Side-chain changes in a nanobody against a Deinococcus peptidase-domain protein

A phenylalanine on a strand of the target marks this site, with hydrophobic strand residues on one hand and a cluster of acidic side chains on the other. The target is a Peptidase S24/S26A/S26B/S26C domain-containing protein from Deinococcus, and the binder is a 114-residue nanobody.

Target sequence: MGADATPIYLLRDVAKAERQPDAYAFVAPNPRVQAPPQSLAVFADSNEMTSDQQRSIHEDDIVFLDLADTAADRPNNIYAVEHQGRVHLRRLTPLPSGLAFTADNPTFALNFIPADQARVLGRAYRIVSDQSPTPSTRLSN

Starting nanobody: QVQLQESGGGLVQAGGSLRLSCAASGSTSGIIIMGWYRQAPGKQREFVAISMNGDTNDAGSVKGRFTISRDNAKNTVYLQMNSLEPEDTAVYYCNVVRKRTFYWGQGTQVTVSA

Predicted structure:
């Protein structure tokens, strides 16, 4: 394979010690955004991060993760995190009680995860969606 | 629930060109990725080119010779293959990703003679 294809996984499988793509083809990242060396992509499996803002993540969107970036030291960035046996996409948010992984969807506003109770799997750096706004929404600090 | 119709394959001499087309029909809302793969005799299927929401990526082995393009109004993806070599001989498959489901075309044969 001569291309820098990025494999796509189900979100729940990212936390597994041995990851294999379930029946999904490898997907190359956007050539305008250099992929980090330890990249993979996941399908979003919920609307927890769906909002009416530009950085909304809808169910079935493809989210690219940098698996080397696990320090969780960039507030307002989105991370894949494992908590109580489930994997979530969440925003690192400073709250009065400390840093927490929060959902962008207001329906889930009270379902935050204190940062010290989650295992950080990687940072989201790109979302690919067929939804508004523009498909090449870039994630940044 | 997505149906794929591939066309444009055939026999061509080395150095020649072909244009593959793949039209998606049926439940086509939510198609994020359309792309091309190929499988040569005795080899595993390999990635050729992918179009993802207006951006493209192509395999290094075909870089500069093949161009993927996409007409979203027609849900159709194209592969322009130039400077064809005998090593490009393979069955070319269209691939579409919609709502976490992968759809594959039936394949179209491309044969490049010396």
């Amino acid at each position: 394979m001569g291309a820098d294809a990025t494999p796509i996984y189900l979100l729940r499988d990212v936390a597994k010690a041995e990851r294999q793509p379930d029946a999904y083809a490898f997907v190359a990242p956007n050539p305008r955004v250099q992929a980090p060396p330890q990249s993979l992509a996941v399908f979003a499996d919920s609307n927890e991060m769906t909002s009416d803002q530009q950085r909304s993540i809808h169910e079935d969107d493809i989210v690219f993760l940098d698996l080397a970036d696990t320090a969780a030291d960039r507030p307002n960035n989105i991370y894949a995190v494992e908590h109580q046996g489930r994997v979530h996409l969440r925003r690192l948010t400073p709250l009065p009680s400390g840093l927490a992984f929060t959902a962008d969807n207001p329906t889930f506003a009270l379902n935050f995860i204190p940062a010290d109770q989650a295992r950080v799997l990687g940072r989201a750096y790109r979302i690919v969606s067929d939804q508004s706004p523009t498909p090449s929404t870039r994630l940044s600090n | 629930q997505v149906q794929l119709q591939e066309s444009g394959g055939g026999l061509v001499q080395a150095g020649g060109s072909l244009r593959l087309s793949c039209a998606a029909s049926g439940s086509t809302s939510g198609i994020i990725i359309m792309g091309w793969y190929r499988q040569a005799p005795g080899k595993q299927r390999e990635f050729v080119a992918i179009s993802m929401n207006g951006d493209t990526n192509d395999a290094g082995s075909v870089k500069g010779r093949f161009t993927i393009s996409r007409d979203n109004a027609k849900n159709t993806v194209y592969l322009q293959m130039n400077s064809l070599e005998p090593e490009d001989t393979a069955v070319y498959y269209c691939n579409v990703v919609r709502k976490r489901t992968f759809y594959w075309g039936q394949g179209t044969q491309v044969t490049v003679s010396a």

Every structure and binding effect described here is a computational prediction, not a measurement. Numbering runs sequentially along each chain, without an antibody scheme. Each mutant is built from and compared with the parent sequence, meaning the best design so far.

The first change is p.Val97Gly in CDR3, where the valine rests against target Phe43. The predicted verdict on this variant is detrimental. No reliable pose emerges, so its contacts are unknown. Glycine probably leaves the phenyl ring less covered and makes the base of the loop more flexible.

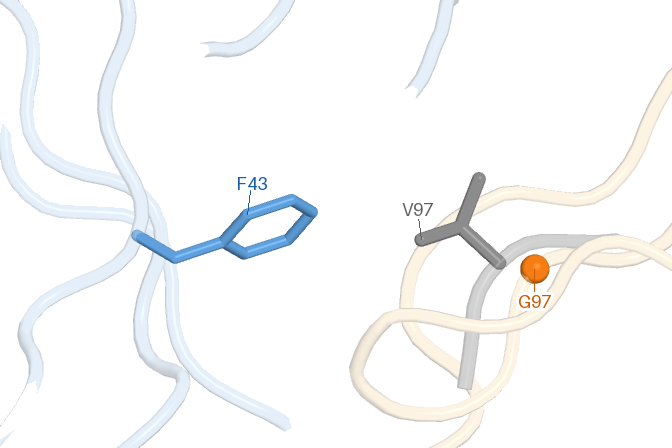
Close-up of p.Val97Gly with target Phe43, showing the old side chain in gray, the new residue in orange and the target in blue. Each close-up shows one of several predicted models, with close polar atoms joined by dashes; the discussion ignores those that don't recur across predictions.

In CDR1, p.Ile33Glu replaces an isoleucine that touches target Val27 and Ile62. Modelled target binding is diminished, and the mutant cannot be placed with confidence. A carboxylate is costly to strip of water, and these aliphatic neighbours presumably offer nothing in return.

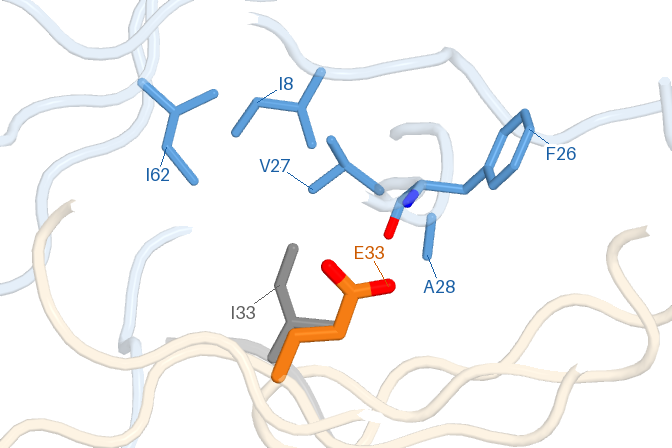
The p.Ile33Glu change with target Ile8, Phe26, Val27, Ala28 and Ile62.

Next is p.Asp55Thr in CDR2, at an aspartate that hydrogen-bonds to target Asn30 and forms a salt bridge with target Arg126. The change is predicted to weaken binding. The pose is uncertain, but threonine, branched close to the backbone, may present its polar group poorly to this edge of the site.

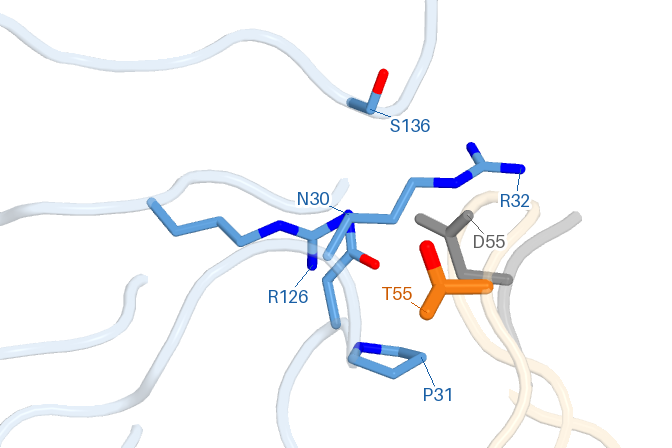
The p.Asp55Thr mutant overlaid on the parent pose, with target Asn30, Pro31 and Arg126.

The change p.Ile50Val shortens a CDR2 side chain lying against target Val27. This variant is expected to bind more strongly. Valine touches target Phe26, Val27 and Ala28, while binder Tyr37 and Phe47 gain packing against target Phe26, and binder Met52 reaches target Ala28. Removing one carbon seems to let the nanobody settle closer to this strand. The mutant becomes the parent sequence.

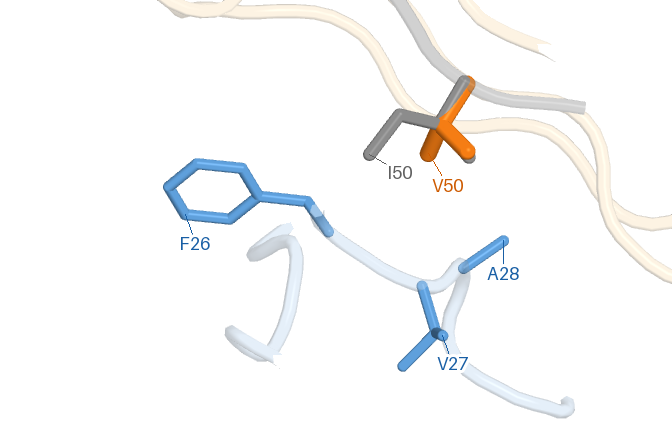
The p.Ile50Val change with target Phe26, Val27 and Ala28, the earlier binder overlaid on the mutant pose.

In CDR3, p.Lys99Glu reverses the charge of a lysine that leans on target Asp60 and forms a salt bridge with target Asp130. Applied to the parent sequence, it strongly disfavors predicted binding. There is no dependable model of the complex, though repulsion from the two aspartates is a likely cause.

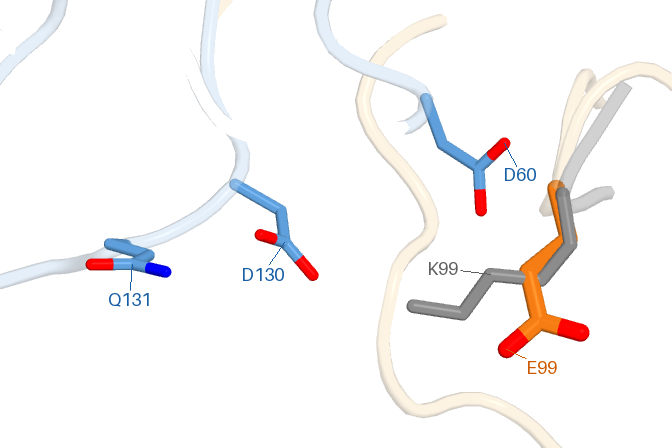
The p.Lys99Glu change with target Asp60, Asp130 and Gln131.

The CDR2 change p.Met52Phe replaces a methionine in contact with target Val27, Ala28 and Phe64. The computed verdict is beneficial. Phenylalanine keeps those partners and adds target Ile62 and Val128, suggesting that a broad, rigid ring fills this hydrophobic patch better. Elsewhere, binder Asn53 gains contact with target Val128, binder Asn57 trades target Asp4 for hydrogen bonds to the backbone of Ala3 and Ala5, and binder Lys99 loses its salt bridge to target Asp130. The change is carried forward.

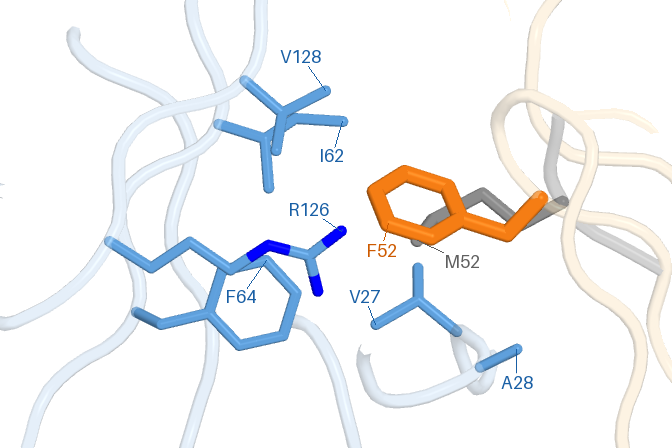
The p.Met52Phe change with target Val27, Ala28, Ile62, Phe64 and Val128.

With p.Arg100Tyr, CDR3 exchanges an arginine that lies along target Leu10, Phe43, Asp45 and Glu59 and makes salt bridges to Glu59 and Asp60. Predicted target binding is greatly diminished, and no trustworthy pose results. Tyrosine offers a packing surface but no positive charge, which the acidic cluster probably requires.

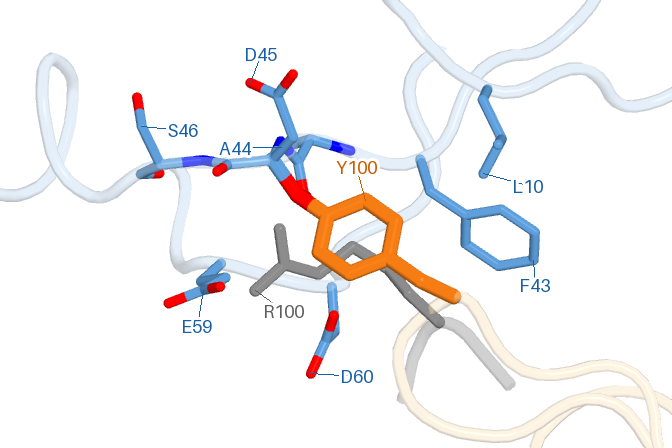
The p.Arg100Tyr change with target Leu10, Phe43, Asp45, Glu59 and Asp60.

Back in CDR2, p.Asn53Arg lengthens a residue that touches target Val128 and Pro135. It sharply weakens computed binding. The arginine hydrogen-bonds to the backbone of target Ser129 and meets Asp130, but binder Ile33 loses target Ile62 and binder Asp55 loses target Pro31. Making room for the long side chain may shift the neighbouring loops out of place.

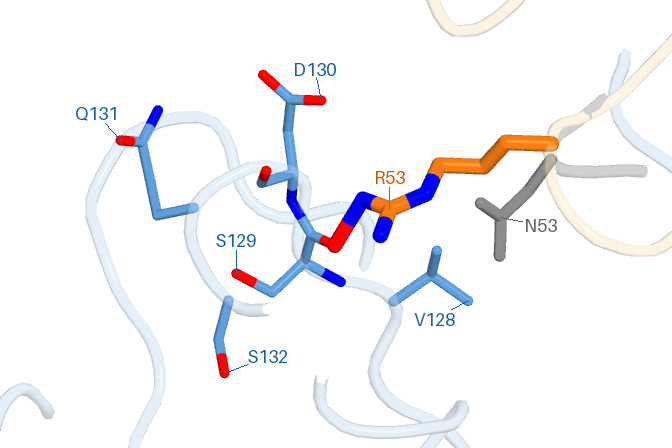
The p.Asn53Arg change with target Val128, Ser129 and Asp130, the parent overlaid on the mutant pose.

The change p.Phe52Tyr adds a hydroxyl to the CDR2 ring seated among target Val27, Ala28, Ile62, Phe64 and Val128. The variant is expected to bind much less strongly. Its placement is unresolved, but the hydroxyl plausibly crowds the patch or is buried without a hydrogen-bond partner.

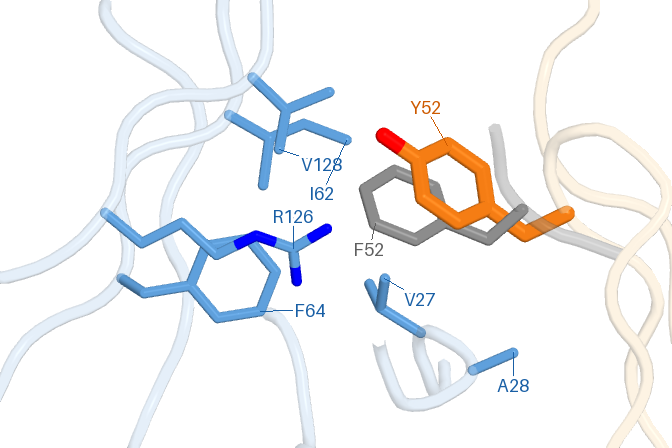
The p.Phe52Tyr change with target Val27, Ala28, Ile62, Phe64 and Val128.

Next, p.Asp55Leu replaces the CDR2 aspartate, which in the current parent touches only target Pro31. Applied to this sequence, the change disfavors modelled binding. Leucine contacts both Asn30 and Pro31 of the target, so lost packing does not explain the result. The position may be exposed enough to prefer a polar group.

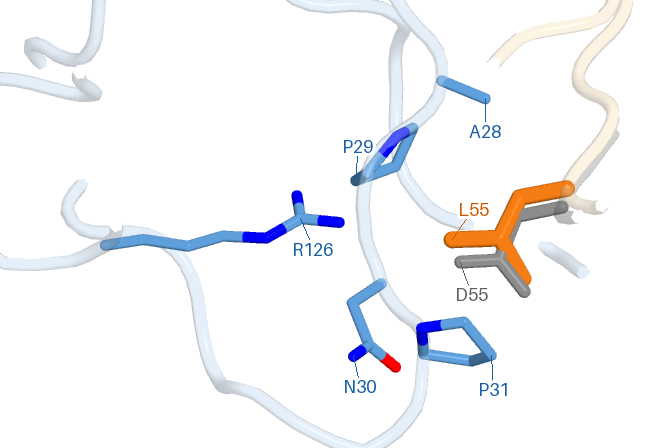
The p.Asp55Leu change with target Pro29, Asn30, Pro31 and Arg126.

The change p.Arg100Phe puts a plain ring in place of the CDR3 arginine that spans target Leu10, Phe43 and Asp45 and pairs with Glu59 and Asp60. The predicted verdict is strongly detrimental, with no convincing bound arrangement. Since phenylalanine fares like tyrosine, the missing charge is a likelier cause than tyrosine's hydroxyl.

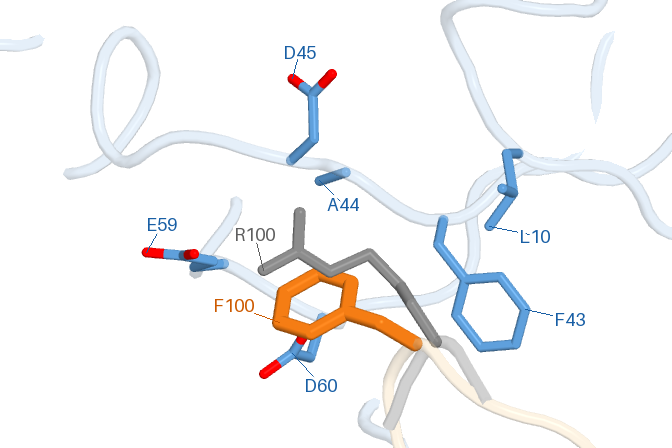
The p.Arg100Phe mutant overlaid on the parent pose, with target Phe43, Asp45, Glu59 and Asp60.

Further along CDR3, p.Phe102Leu replaces a ring resting on target Tyr24 and Ala25. Computed target binding is enhanced. Leucine gives up Ala25 but stays against Tyr24, and binder residues 100 and 102 both gain backbone hydrogen bonds with that tyrosine. The smaller side chain probably lets the main chain approach the target strand. This change joins the parent sequence.

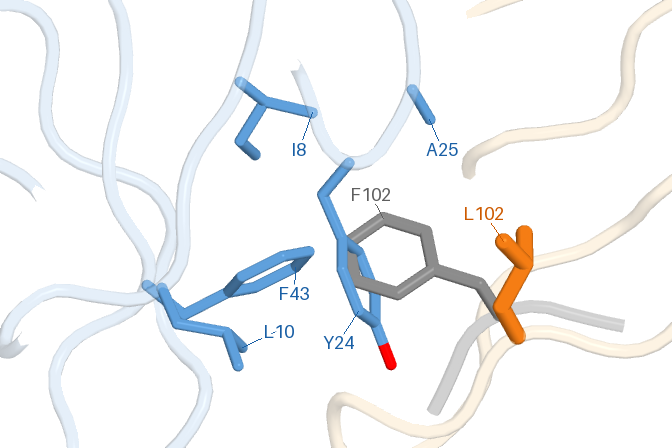
The p.Phe102Leu change with target Ile8, Leu10, Tyr24, Ala25 and Phe43.

The change p.Arg100Glu reverses the charge of the CDR3 arginine, which now has a backbone hydrogen bond to target Tyr24 alongside its packing and its salt bridges to Glu59 and Asp60. It is predicted to weaken binding severely. The mutant has no reliable pose, as might be expected of a carboxylate directed toward target Asp45, Glu59 and Asp60.

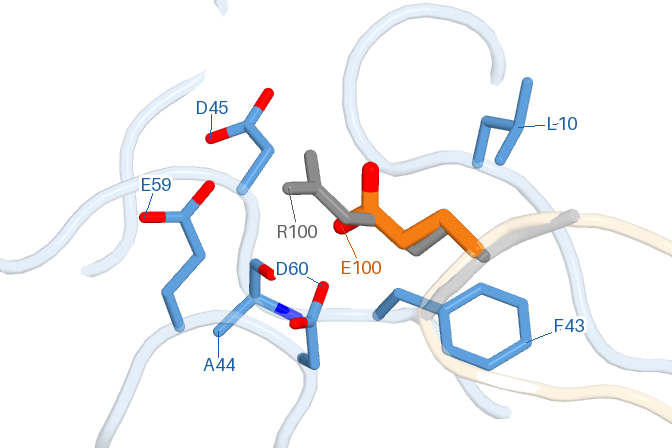
The p.Arg100Glu mutant overlaid on the parent pose, with target Phe43, Asp45, Glu59 and Asp60.

In CDR2, p.Asn57Ser trims an asparagine that hydrogen-bonds to the backbone of target Ala3 and Ala5 and touches Ala5, Ala28 and Pro29. The variant is expected to bind more strongly. Serine keeps the bond to Ala5 and the packing against Ala5 and Ala28, while binder Asp55 gains contact and a hydrogen bond with target Asn30. The loop may sit more comfortably, although the contacts alone do not settle the reason. The change is kept.

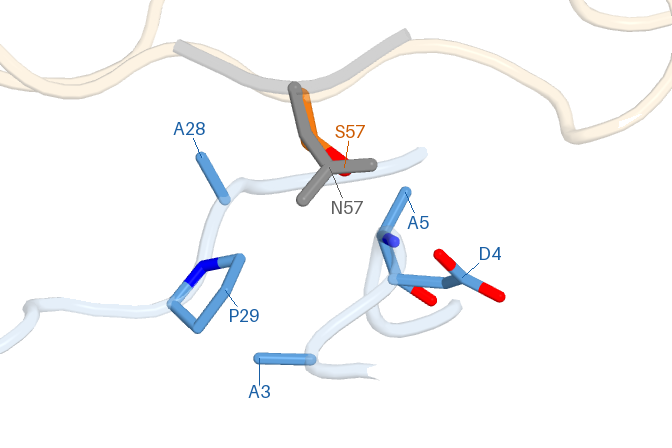
The p.Asn57Ser change with target Ala3, Asp4, Ala5, Ala28 and Pro29.

On this newer parent, p.Arg100Tyr comes up again, with the arginine still paired to target Glu59 and Asp60 and lying against Leu10, Phe43 and Asp45. Applied here, it heavily disfavors predicted binding. This time there is a pose to inspect. Tyrosine touches target Leu10, Phe43 and Asp60 and keeps the backbone bond to Tyr24, but the salt bridges are gone, and binder Asp55 loses target Asn30. Packing apparently cannot substitute for charge pairing.

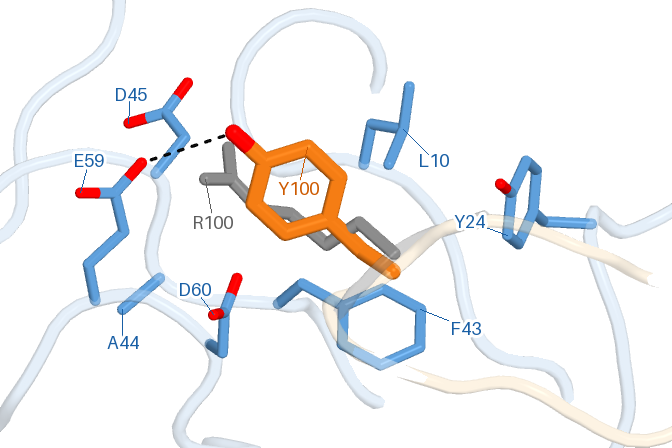
The p.Arg100Tyr change with target Leu10, Tyr24, Phe43, Glu59 and Asp60.

The change p.Asp55Asn neutralizes the CDR2 aspartate, which now touches target Pro29 and Asn30, hydrogen-bonds to Asn30 and forms a salt bridge with Arg126. The computed verdict is inconsequential, and the parent sequence stands. Asparagine only grazes target Ala28 through Pro31, so the salt bridge appears dispensable. Set beside threonine and leucine, it suggests that an aspartate-like shape with a polar tip matters more than charge.

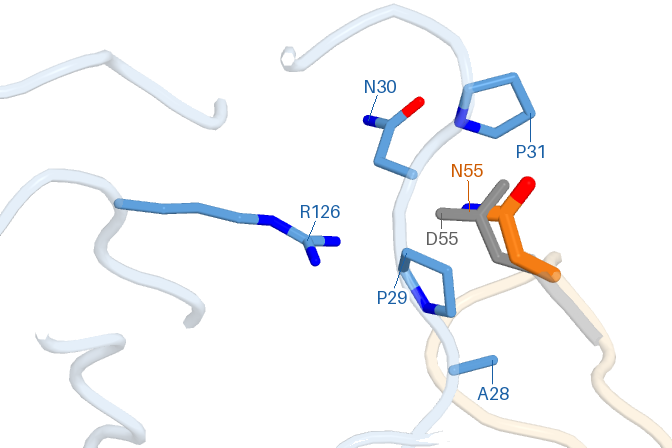
The p.Asp55Asn change with target Ala28, Pro29, Asn30, Pro31 and Arg126.

With p.Ser57Lys, a long basic side chain replaces the CDR2 serine that bonds to the backbone of target Ala5 and touches Ala5 and Ala28. Modelled target binding is roughly preserved, and serine stays in the parent. Lysine bonds to the backbone of target Ala3 and lies along Asp4, Ala5, Ala28 and Pro29, while binder Asp55 loses target Asn30. Gains and losses may cancel, and small size does not seem to be required here.

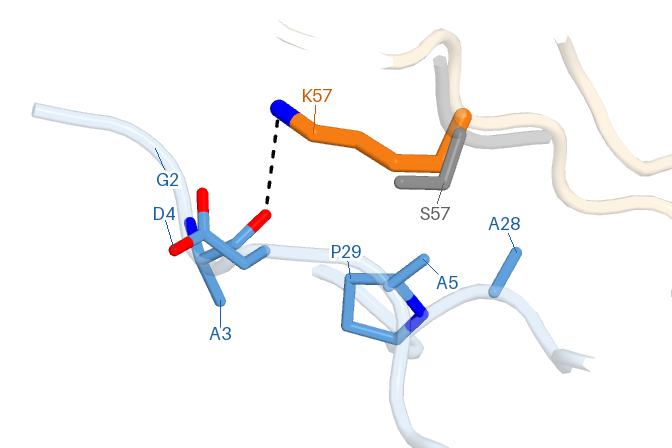
The p.Ser57Lys change with target Ala3, Asp4, Ala5, Ala28 and Pro29.

The change p.Ser57Asp places an acid at the same serine, next to target Ala5 and Ala28. It is predicted to weaken binding greatly. Aspartate retains serine's contacts and also touches target Asp4, but hydrogen bonds are lost between binder Tyr37 and the target Phe26 backbone, and between binder Asp55 and target Asn30. Given that lysine is tolerated, repulsion from Asp4 is a likelier cause than bulk.

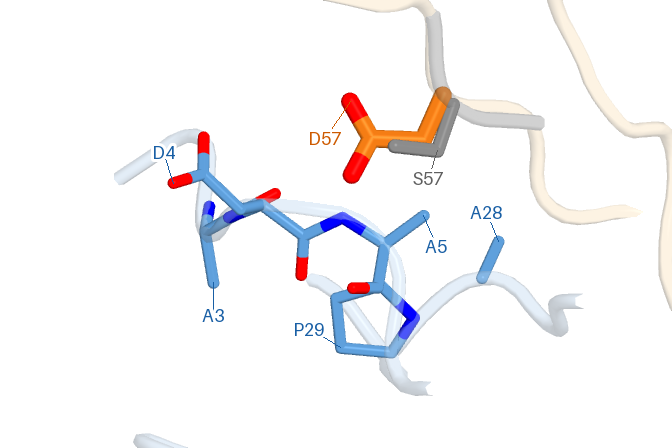
The p.Ser57Asp change with target Ala3, Asp4, Ala5, Ala28 and Pro29.

The best design overall carries p.Ile50Val, p.Met52Phe, p.Asn57Ser and p.Phe102Leu. Its predicted binding is far better than that of the starting nanobody, and its interface is modelled with confidence.

Final nanobody: QVQLQESGGGLVQAGGSLRLSCAASGSTSGIIIMGWYRQAPGKQREFVAVSFNGDTSDAGSVKGRFTISRDNAKNTVYLQMNSLEPEDTAVYYCNVVRKRTLYWGQGTQVTVSA

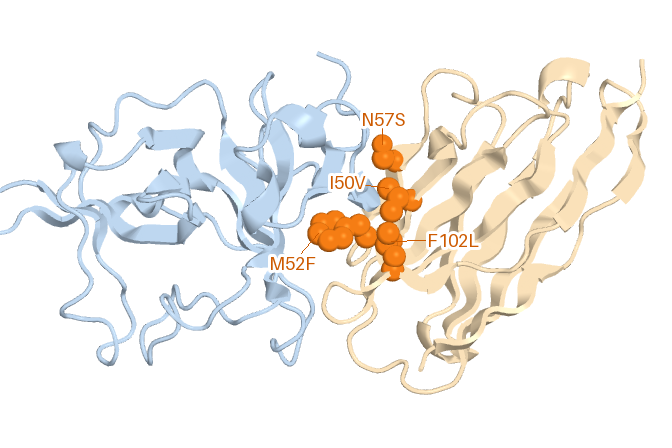
The whole final complex, with the target in pale blue, the binder in pale orange and the side chains that differ from the start as orange spheres.

For this target, the predictions favor a closely fitted hydrophobic centre with positive charge beside it. On the binder, Phe52 covers the target patch of Val27, Ile62, Phe64 and Val128, while Ile33 and Val97 supply aliphatic packing around target Phe43. Bigger is not always better: binder Val50 and Leu102 outperform their larger predecessors, probably by allowing a closer approach to the target strand from Tyr24 to Ala28, which framework residues Tyr37 and Phe47 also contact. In CDR3, the predictions favor Arg100 facing target Glu59 and Asp60, with Lys99 alongside. At the CDR2 edge they favor polar residues, namely asparagine at 53, aspartate or asparagine at 55, and serine or lysine at 57.

The same predictions argue against acidic side chains at binder positions 33, 57, 99 and 100, and against trading Arg100 for an aromatic ring. They also disfavor tyrosine at 52, arginine at 53, threonine or leucine at 55, and glycine at 97.